A small helical domain poses an awkward chemical problem: it has little room for a deep pocket, and its exposed nonpolar groups lie among flexible, charged side chains and polar loops. A binder has to cover enough of this surface to hold on, while replacing the hydrogen bonds to water that it takes away. The target here is an HTH cro/C1-type domain-containing protein, and the binder is a 122-residue nanobody.

Target sequence: MRNKLIDKAIGMVGSQQKLAEICNVKQPSVWAWLHGKKKPSATSAKRIELATNGAIQANKLRPDLHEIFGEV

Starting nanobody: QVQLVETGGGLVQAGGSLRLSCAASGNLSKFNSFGWYRQAPGKQRELVAAIGRGGATNYADSVQGRFTISRDNAKNAVYLQMNSLTPEDTAVYFCNAPLLGAGGPSGIKQYWGQGTQVTVSS

Modelled complex:
């Protein structure tokens, strides 16, 4: 259930609260992503990718959005 | 306002080592990560290594175990130690830093250095 990509993104930016600020969402949204309860939006996935220098790729966070982010 | 300057590139024999440095200017207190990218002739720019504010790192599979990224927050500098170099590592290496909340697409502005050439001879 724990999303390893979100977990790594949190480690890179420092905290769940910091990731929420980066994505312009509330911290409970990041908690929901981390525990597999929700998926980040397309905008959040892109912000995570950019904020982590591509270490966490949007097309891996949202492989279902391949027309936007390309194939995994 | 933010400028990134890469140094440390050059010519090295296969099996050798280089240490790249990226010095940042300006106020960088909001930067959460730094990355090294490289671009070989005729190829797309690719991420080599990234390091976050908390010290977590990421490496491309092709450099895992050979390259080490580090940062010195007091000097606003990022380093890439490159060991066991091969000719396939030949590329221009770029330092990159996203600034959150600085505008630009997706609300994040990308800062890039001019690049430093690394050439690995056989």
């Amino acid at each position: 259930m724990r999303n390893k990509l979100i977990d790594k993104a949190i480690g890179m930016v420092g905290s769940q609260q910091k990731l929420a600020e980066i994505c312009n969402v509330k911290q409970p949204s990041v908690w929901a992503w981390l525990h597999g309860k929700k998926k980040p939006s397309a905008t959040s996935a892109k912000r995570i990718e950019l904020a982590t220098n591509g270490a966490i790729q949007a097309n891996k966070l949202r492989p279902d959005l391949h027309e936007i982010f390309g194939e995994v | 306002q933010v400028q990134l300057v890469e140094t440390g590139g050059g010519l090295v024999q296969a099996g050798g080592s280089l240490r790249l440095s990226c010095a940042a200017s300006g106020n960088l207190s909001k930067f959460n990560s730094f990355g090294w990218y490289r671009q070989a002739p005729g190829k797309q720019r690719e991420l080599v290594a990234a390091i976050g504010r908390g010290g977590a790192t990421n490496y491309a599979d092709s450099v895992q175990g050979r390259f080490t990224i580090s940062r010195d927050n007091a000097k606003n500098a990022v380093y890439l130690q490159m060991n066991s170099l091969t000719p396939e590592d030949t590329a221009v290496y770029f330092c990159n830093a996203p600034l959150l909340g600085a505008g630009g697409p997706s609300g994040i502005k990308q800062y890039w250095g001019q690049g430093t050439q690394v050439t690995v001879s056989s």

All structures and effects on binding are a prediction model's educated guesses, not measurements. Residues are numbered sequentially along each chain, not by an antibody scheme. Mutations are always in the binder, and each variant is compared with the baseline, the best design up to that point.

Phe34 to Tyr in CDR1, with Gly52 to Asp in CDR2: likely a poorer binder than the starting design. The pair adds a hydroxyl and a carboxylate, but neither design settles into a trustworthy position on the target, so there are no contacts to reason from.

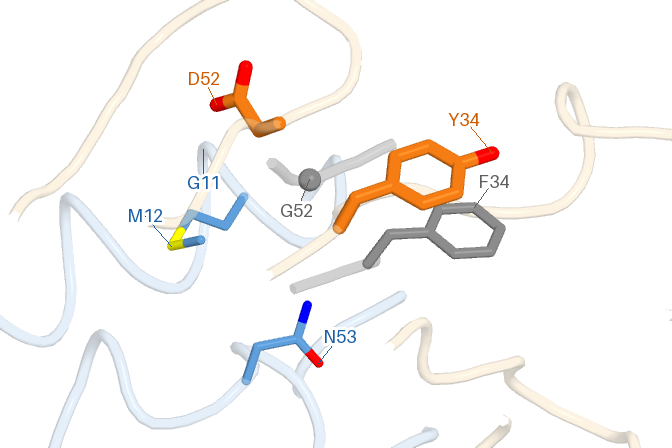
Gly52 to Asp and Phe34 to Tyr, with old side chains in gray, new ones in orange, and target residues Gly11, Met12 and Asn53 in blue. Only one of the repeated predictions is pictured each time, with dashes for its possible hydrogen bonds; some don't hold up in repeat predictions, and the text doesn't count them.

With Gly35 to Tyr in CDR1 and Leu100 to Asn in CDR3, predicted binding is reduced. One mutation adds bulk and the other makes a nonpolar side chain polar. The docking remains uncertain, leaving the cause open, and the starting design stays the baseline.

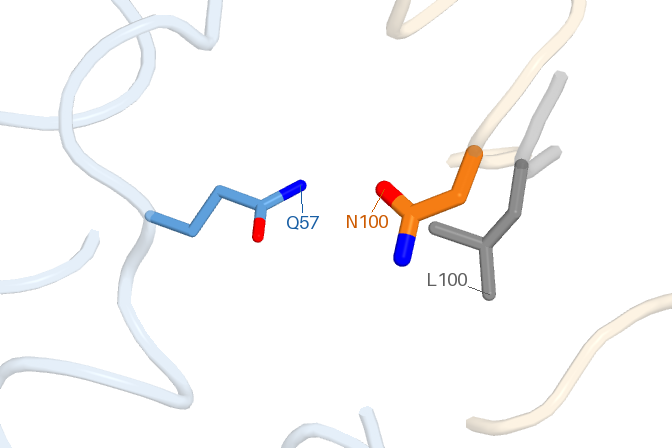
Leu100 to Asn with target Gln57, the old binder superimposed on the new pose.

Phe34 to Val in CDR1 and Asn58 to Asp in CDR2 render the binder more potent in the prediction, and a defined complex emerges. Asp58 forms a salt bridge with target Lys8 and rests against both that lysine and Ala55, while Val34 just grazes target Asn53. The charge pairing, the removal of a bulky ring or both could be responsible. Both mutations are carried forward.

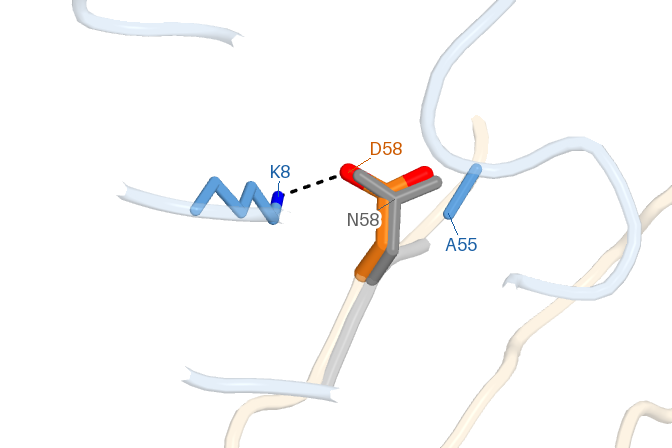
Asn58 to Asp, with target Lys8 and Ala55.

Were the binder to take on Val34 to Leu, the expected result would be weaker binding. Valine's light touch on target Asn53 gives way to a complex that cannot be placed reliably. Since the designs with phenylalanine or tyrosine here are also poorly defined, I suspect the position has little room.

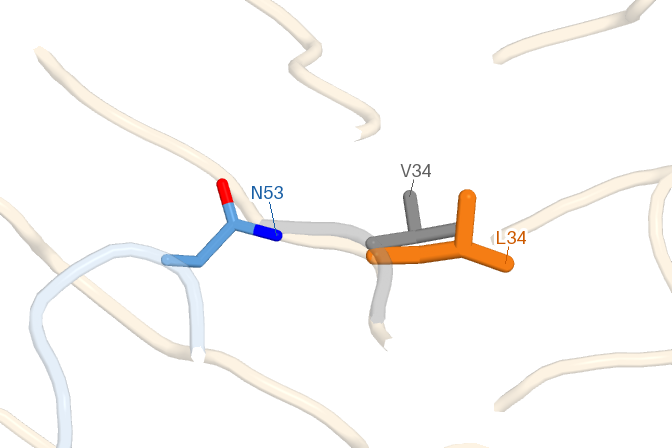
Val34 to Leu, with target Asn53.

Gly52 to Thr in CDR2: likely a better binder than the baseline. Glycine hardly reaches target Met12, whereas threonine lies against it and hydrogen-bonds to its backbone, a plausible benefit of carrying both a methyl and a hydroxyl. Elsewhere, binder Ser33 moves its hydrogen bond from the backbone of target Ala51 to that of Leu50, and its packing from target Thr52 to Asn53. Binder Ala50 also meets Asn53, while binder Asn32 eases off target Ile22. The threonine is kept.

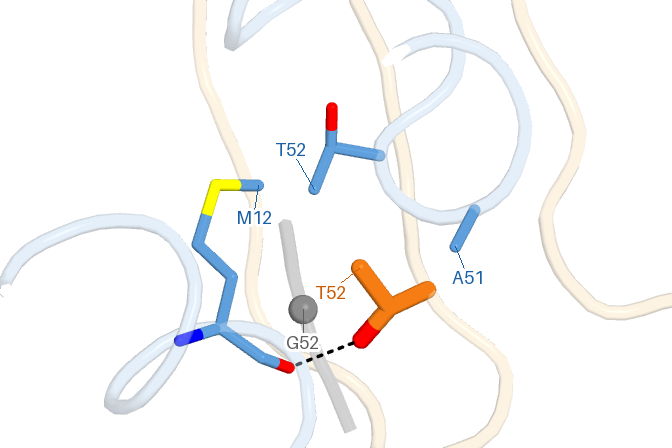
Gly52 to Thr, with the target's Met12, Ala51 and Thr52.

With Gly35 to Leu and Asp58 to Asn applied, binding is predicted to fall sharply, and the docking becomes uncertain. In the baseline, Gly35 sits at the edge of target Asn53, and Asp58 pairs with target Lys8 while touching Met12 and Ala55. Crowding by the leucine and loss of the charge are both credible causes, and this variant cannot separate them.

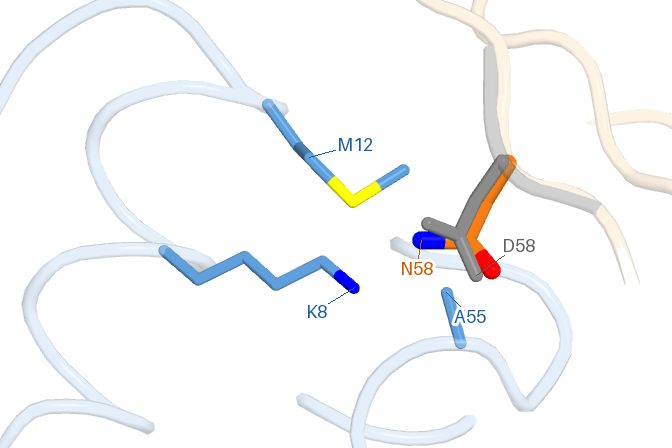
Asp58 to Asn with target Lys8, Met12 and Ala55, the variant superimposed on the earlier pose.

Gln110 to Phe in CDR3 makes the binder far less potent in the model. Glutamine lies against target Leu50, but with phenylalanine there is no dependable binding mode. An aromatic ring next to a leucine sounds attractive, yet a rigid ring may not fit where a flexible side chain does.

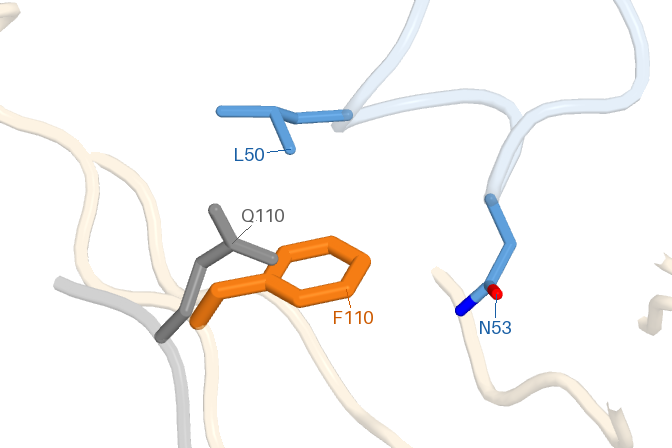
Gln110 to Phe, with target Leu50 and Asn53.

Were Leu100 to Val introduced in CDR3, the result would be a large loss of predicted binding. Leucine spans Arg47, Leu50 and Ala51 on a target helix, and with valine the complex loses definition. Valine is also nonpolar, but it is shorter and branches next to the backbone, which suggests that reach and shape matter here.

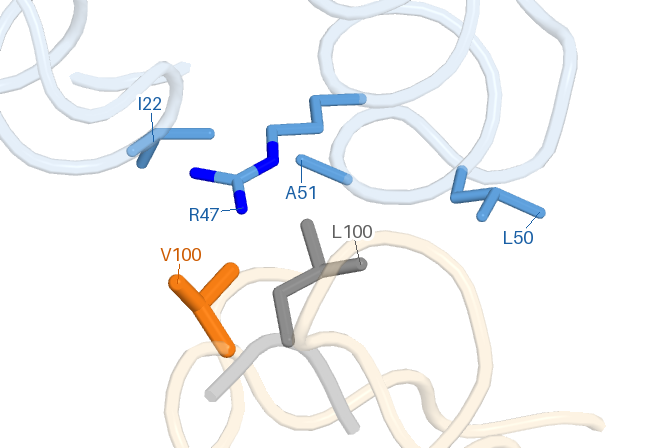
Leu100 to Val, with target Ile22, Arg47, Leu50 and Ala51.

Asp58 to Gly in CDR2, with Gly104 to Asp in CDR3: likely a much poorer binder than the baseline. Gly58 gives up the salt bridge to target Lys8 and the packing against Ala55, and only brushes Met12. Asp104 stays as marginal to target Arg47 as the glycine it replaces, though binder Pro105 gains contact with target Thr43. The contacts point toward position 58, without isolating it.

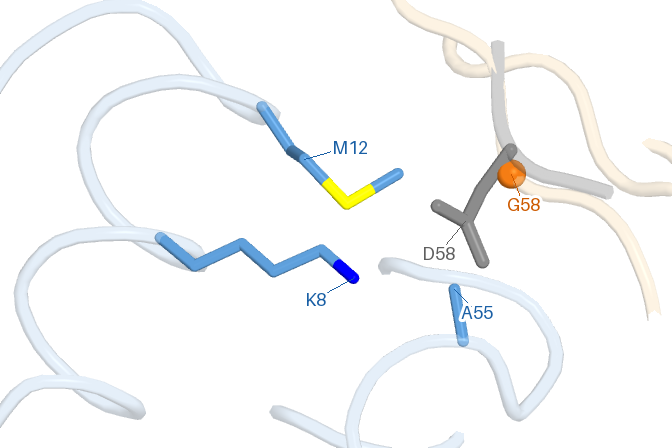
Asp58 to Gly, with target Lys8, Met12 and Ala55.

With Asn32 to Gln and Gly35 to Asn in CDR1, computed binding is greatly reduced. The original residues make only glancing contacts, Asn32 with target Ile22 and Ala51 and Gly35 with target Asn53, and the variant has no reliable placement. Once again a side chain at 35 accompanies a loss, so space may be tight there, although each case involves a second mutation.

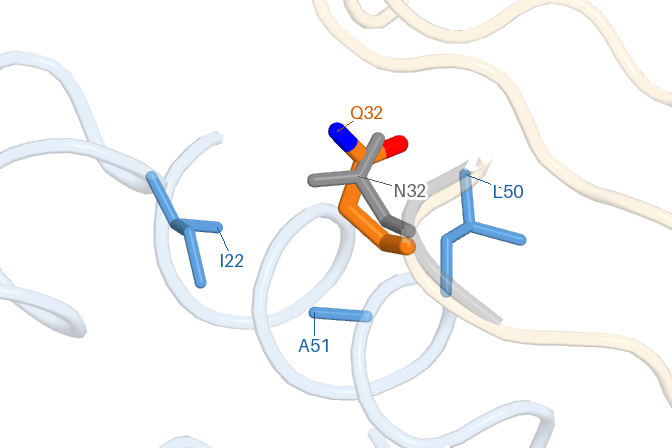
Asn32 to Gln with target Ile22, Leu50 and Ala51, the variant overlaid on the earlier pose.

Ala50 to Gln in CDR2 is predicted to render the binder far less potent. The alanine's methyl sits directly against target Asn53, and with glutamine the model no longer finds a convincing complex. The simplest reading is that the longer side chain takes space this target loop needs.

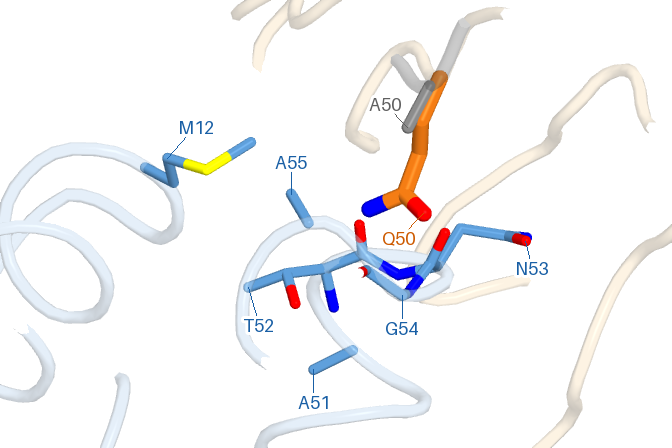
Ala50 to Gln with target Met12 and Ala51 through Ala55, the variant overlaid on the earlier pose.

Were the binder to take on Gly103 to Lys and Gly104 to Arg in CDR3, we would expect essentially no change in binding. Gly103's backbone hydrogen bonds to target Asn24 and Arg47 disappear, but the backbone of binder Ala102 picks up Asn24, perhaps in compensation. Lys103 merely skims Asn24, as Arg104 does Arg47. Neither mutation is kept.

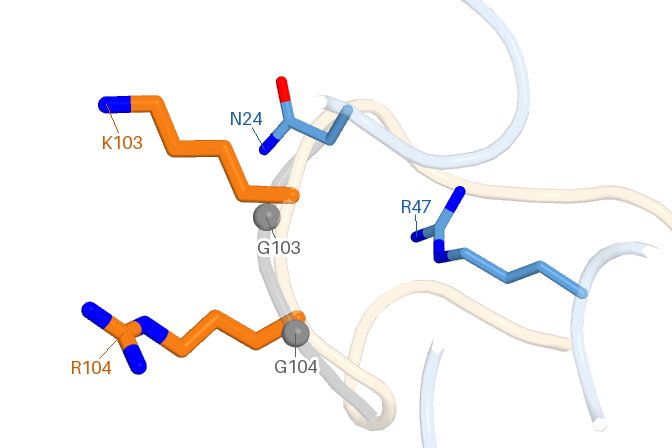
Gly103 to Lys and Gly104 to Arg, with target Asn24 and Arg47.

Ile108 to Tyr in CDR3: likely a stronger binder than the baseline. Isoleucine contacts target Arg47 and Leu50, while tyrosine keeps Leu50 and reaches Lys46 instead. Its broad ring probably suits the surface formed by the leucine and the lysine's methylene groups. Although binder Ala50 loses its packing against target Asn53, Tyr108 joins the baseline.

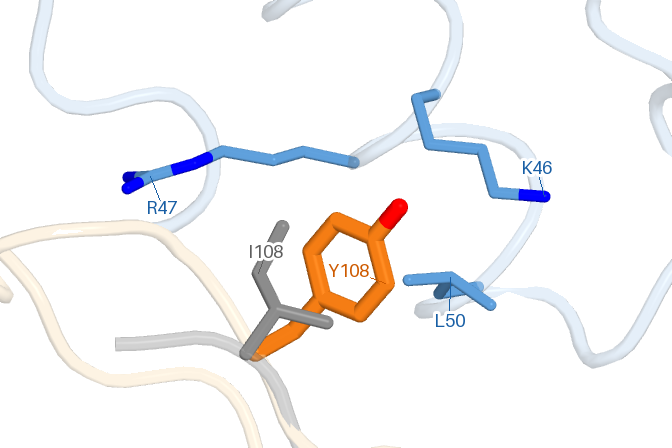
Ile108 to Tyr, with target Lys46, Arg47 and Leu50.

With Thr52 to Asp in CDR2 and Gly107 to Ser in CDR3, modelled binding drops steeply and the docking is no longer clear. Binder Thr52 supplies packing and a hydrogen bond at target Met12, whereas Gly107 scarcely meets target Arg47. Aspartate lacks both threonine's methyl and its hydrogen-bond donor, making it my first suspect, but the serine may contribute.

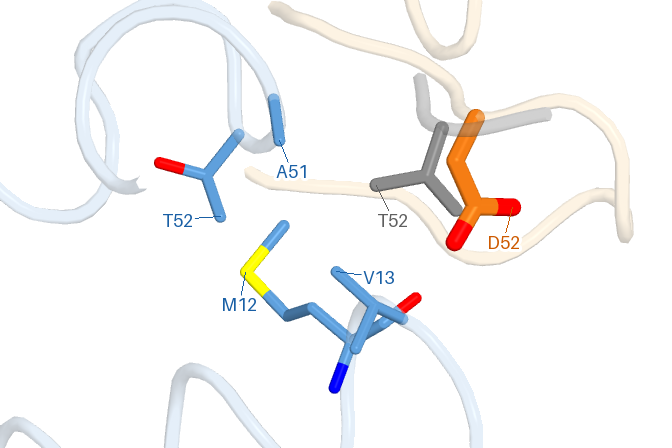
Binder Thr52 to Asp with the target's Met12, Val13, Ala51 and Thr52, the variant superimposed on the earlier pose.

Asn32 to Met and Asp58 to Phe leave the binder about as potent as before in the prediction. Met32 adds target Leu50 to the existing Ala51 contact, while binder Leu100 comes off Leu50. Phe58 retains target Ala55 but loses Met12 and the Lys8 salt bridge. The bridge thus seems dispensable in this setting, possibly because the methionine or the ring compensates. The baseline is unchanged.

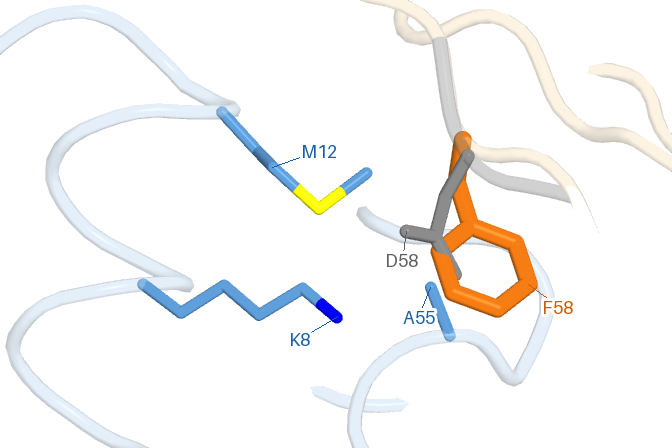
Asp58 to Phe, with target Lys8, Met12 and Ala55.

Were the binder to acquire Ala56 to Gly in CDR2 and Ser106 to Leu in CDR3, the predicted result would be improved binding. The local contacts do not explain it: glycine touches target Met12 less than alanine does, and neither residue at 106 engages the target consistently. The binder may settle differently, since its Asn32, Ser33 and Asp58 gain packing against target Leu50, Ala51 and Lys8, respectively, while its Gln110 leaves Leu50. Both mutations are kept.

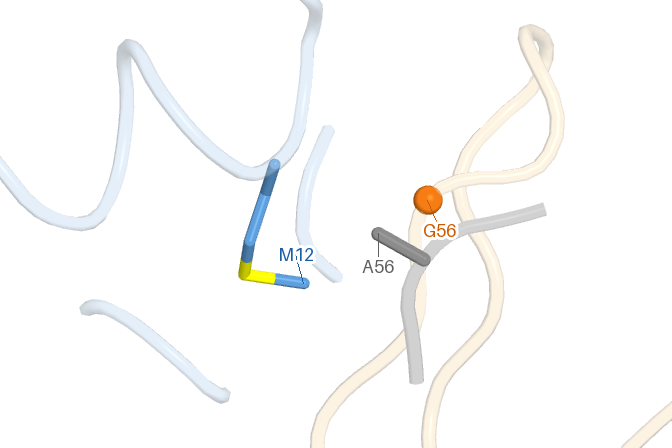
Ala56 to Gly, with target Met12.

Pro98 to Leu in CDR3: likely a far poorer binder than the baseline. Leucine keeps proline's contact with target Leu50 and adds Asn53, and binder Ser33, Gly56 and Leu106 gain interactions with target Thr52, Met12 and Lys46, respectively. Against that, binder Leu100 comes off target Arg47, binder Asn32 leaves target Leu50, and binder Tyr108 loses a hydrogen bond to target Lys46. The new contacts apparently fail to make up for what is disturbed.

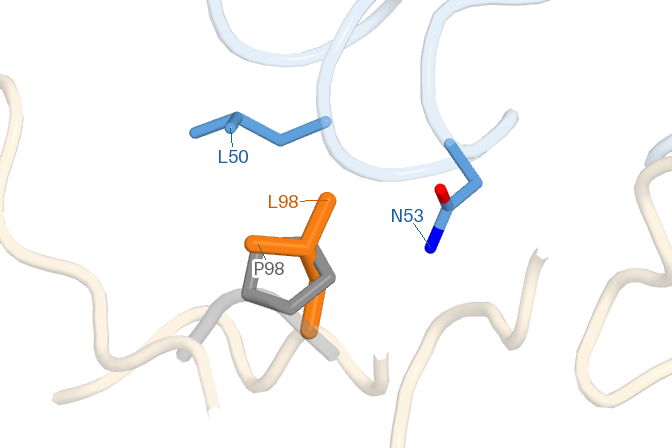
Pro98 to Leu, with target Leu50 and Asn53.

With Pro98 to Ile and Gly104 to Pro applied, predicted binding is enhanced. Ile98 lies against target Leu50 as proline does, and position 104 has no persistent contact before or after. Binder Asn32 and Tyr108 suffer the same losses as with Leu98, and Ser33 makes the same gain, so these hardly explain the difference. Here, however, binder Leu100 keeps target Arg47 and gains Ala51, and the backbone of binder Gly101 hydrogen-bonds to Arg47. Isoleucine's shape or Pro104's rigidity may seat CDR3 better, and both are carried forward.

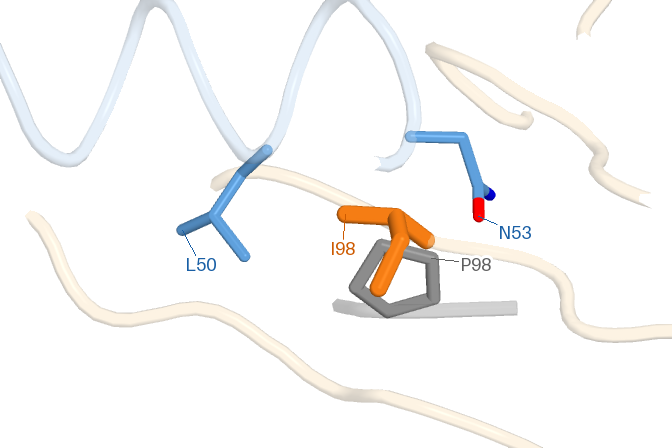
Pro98 to Ile, with target Leu50 and Asn53.

Gly107 to Glu and Lys109 to Glu in CDR3 render the binder neither clearly more nor less potent in the model. Acids might seem natural partners for this basic target, but Glu107 loses glycine's faint contact with target Arg47, and position 109 remains unengaged. Binder Ile98, Ala102 and Leu106 gain interactions with target Asn53, Asn24 and Lys46, respectively, while binder Leu100 loses target Ala51. The glutamates are not kept.

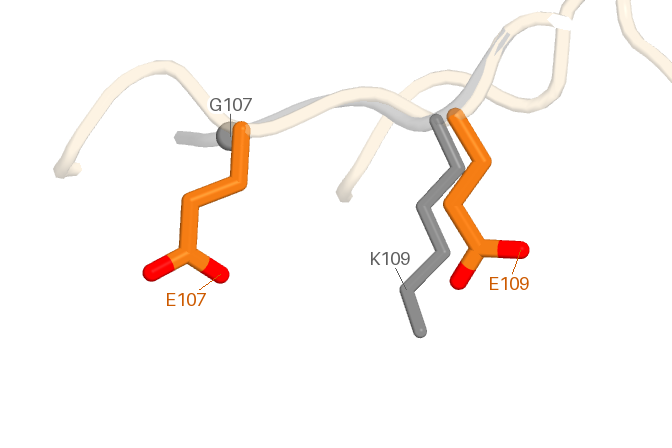
Gly107 to Glu and Lys109 to Glu, with no target residue near enough to draw.

The best design overall therefore carries Val34, Thr52, Gly56, Asp58, Ile98, Pro104, Leu106 and Tyr108. It is predicted to bind far better than the starting nanobody, through a confidently modelled interface.

Final sequence: QVQLVETGGGLVQAGGSLRLSCAASGNLSKFNSVGWYRQAPGKQRELVAAITRGGGTDYADSVQGRFTISRDNAKNAVYLQMNSLTPEDTAVYFCNAILLGAGPPLGYKQYWGQGTQVTVSS

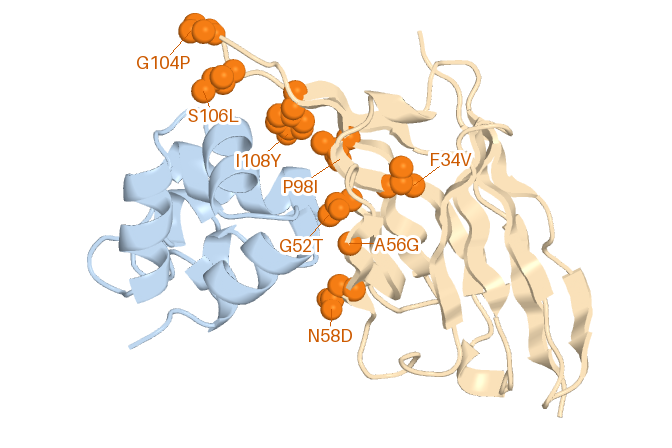
The final complex, with the target in pale blue, the binder in pale orange, and side chains that differ from the start as orange spheres.

What the predictions favor, first, is well-fitted nonpolar cover for the target helix bearing Lys46, Arg47, Leu50 and Ala51. The binder's CDR3 provides it with isoleucine at 98, a leucine's full reach at 100 and tyrosine at 108. In the final complex, Leu106 and the Gly101 backbone also engage target Arg47.

Second, they favor hydrogen-bond partners and clearance around target Asn53. Binder Ser33, Asn96 and framework Tyr37 provide the bonds, while framework Leu47 covers target Gly54 and Ala55, although no variant tests these binder residues. Small side chains appear to suit binder positions 34, 35 and 50, with the cleanest evidence at 34 and 50.

Third, the target patch of Lys8, Met12 and Ala55 is well served by threonine at binder position 52, which both packs and hydrogen-bonds, and aspartate at 58. Phenylalanine at 58 is tolerated alongside Met32.

The predictions argue against crowding the Asn53 loop, shortening binder Leu100, and placing leucine at 98 or phenylalanine at 110. Aspartate at 52 and glycine or asparagine at 58 also look unfavorable, though only in paired mutations. Adding charge to the loosely engaged parts of CDR3 brings no predicted gain, so the fit of each side chain seems a better guide than the target's overall charge.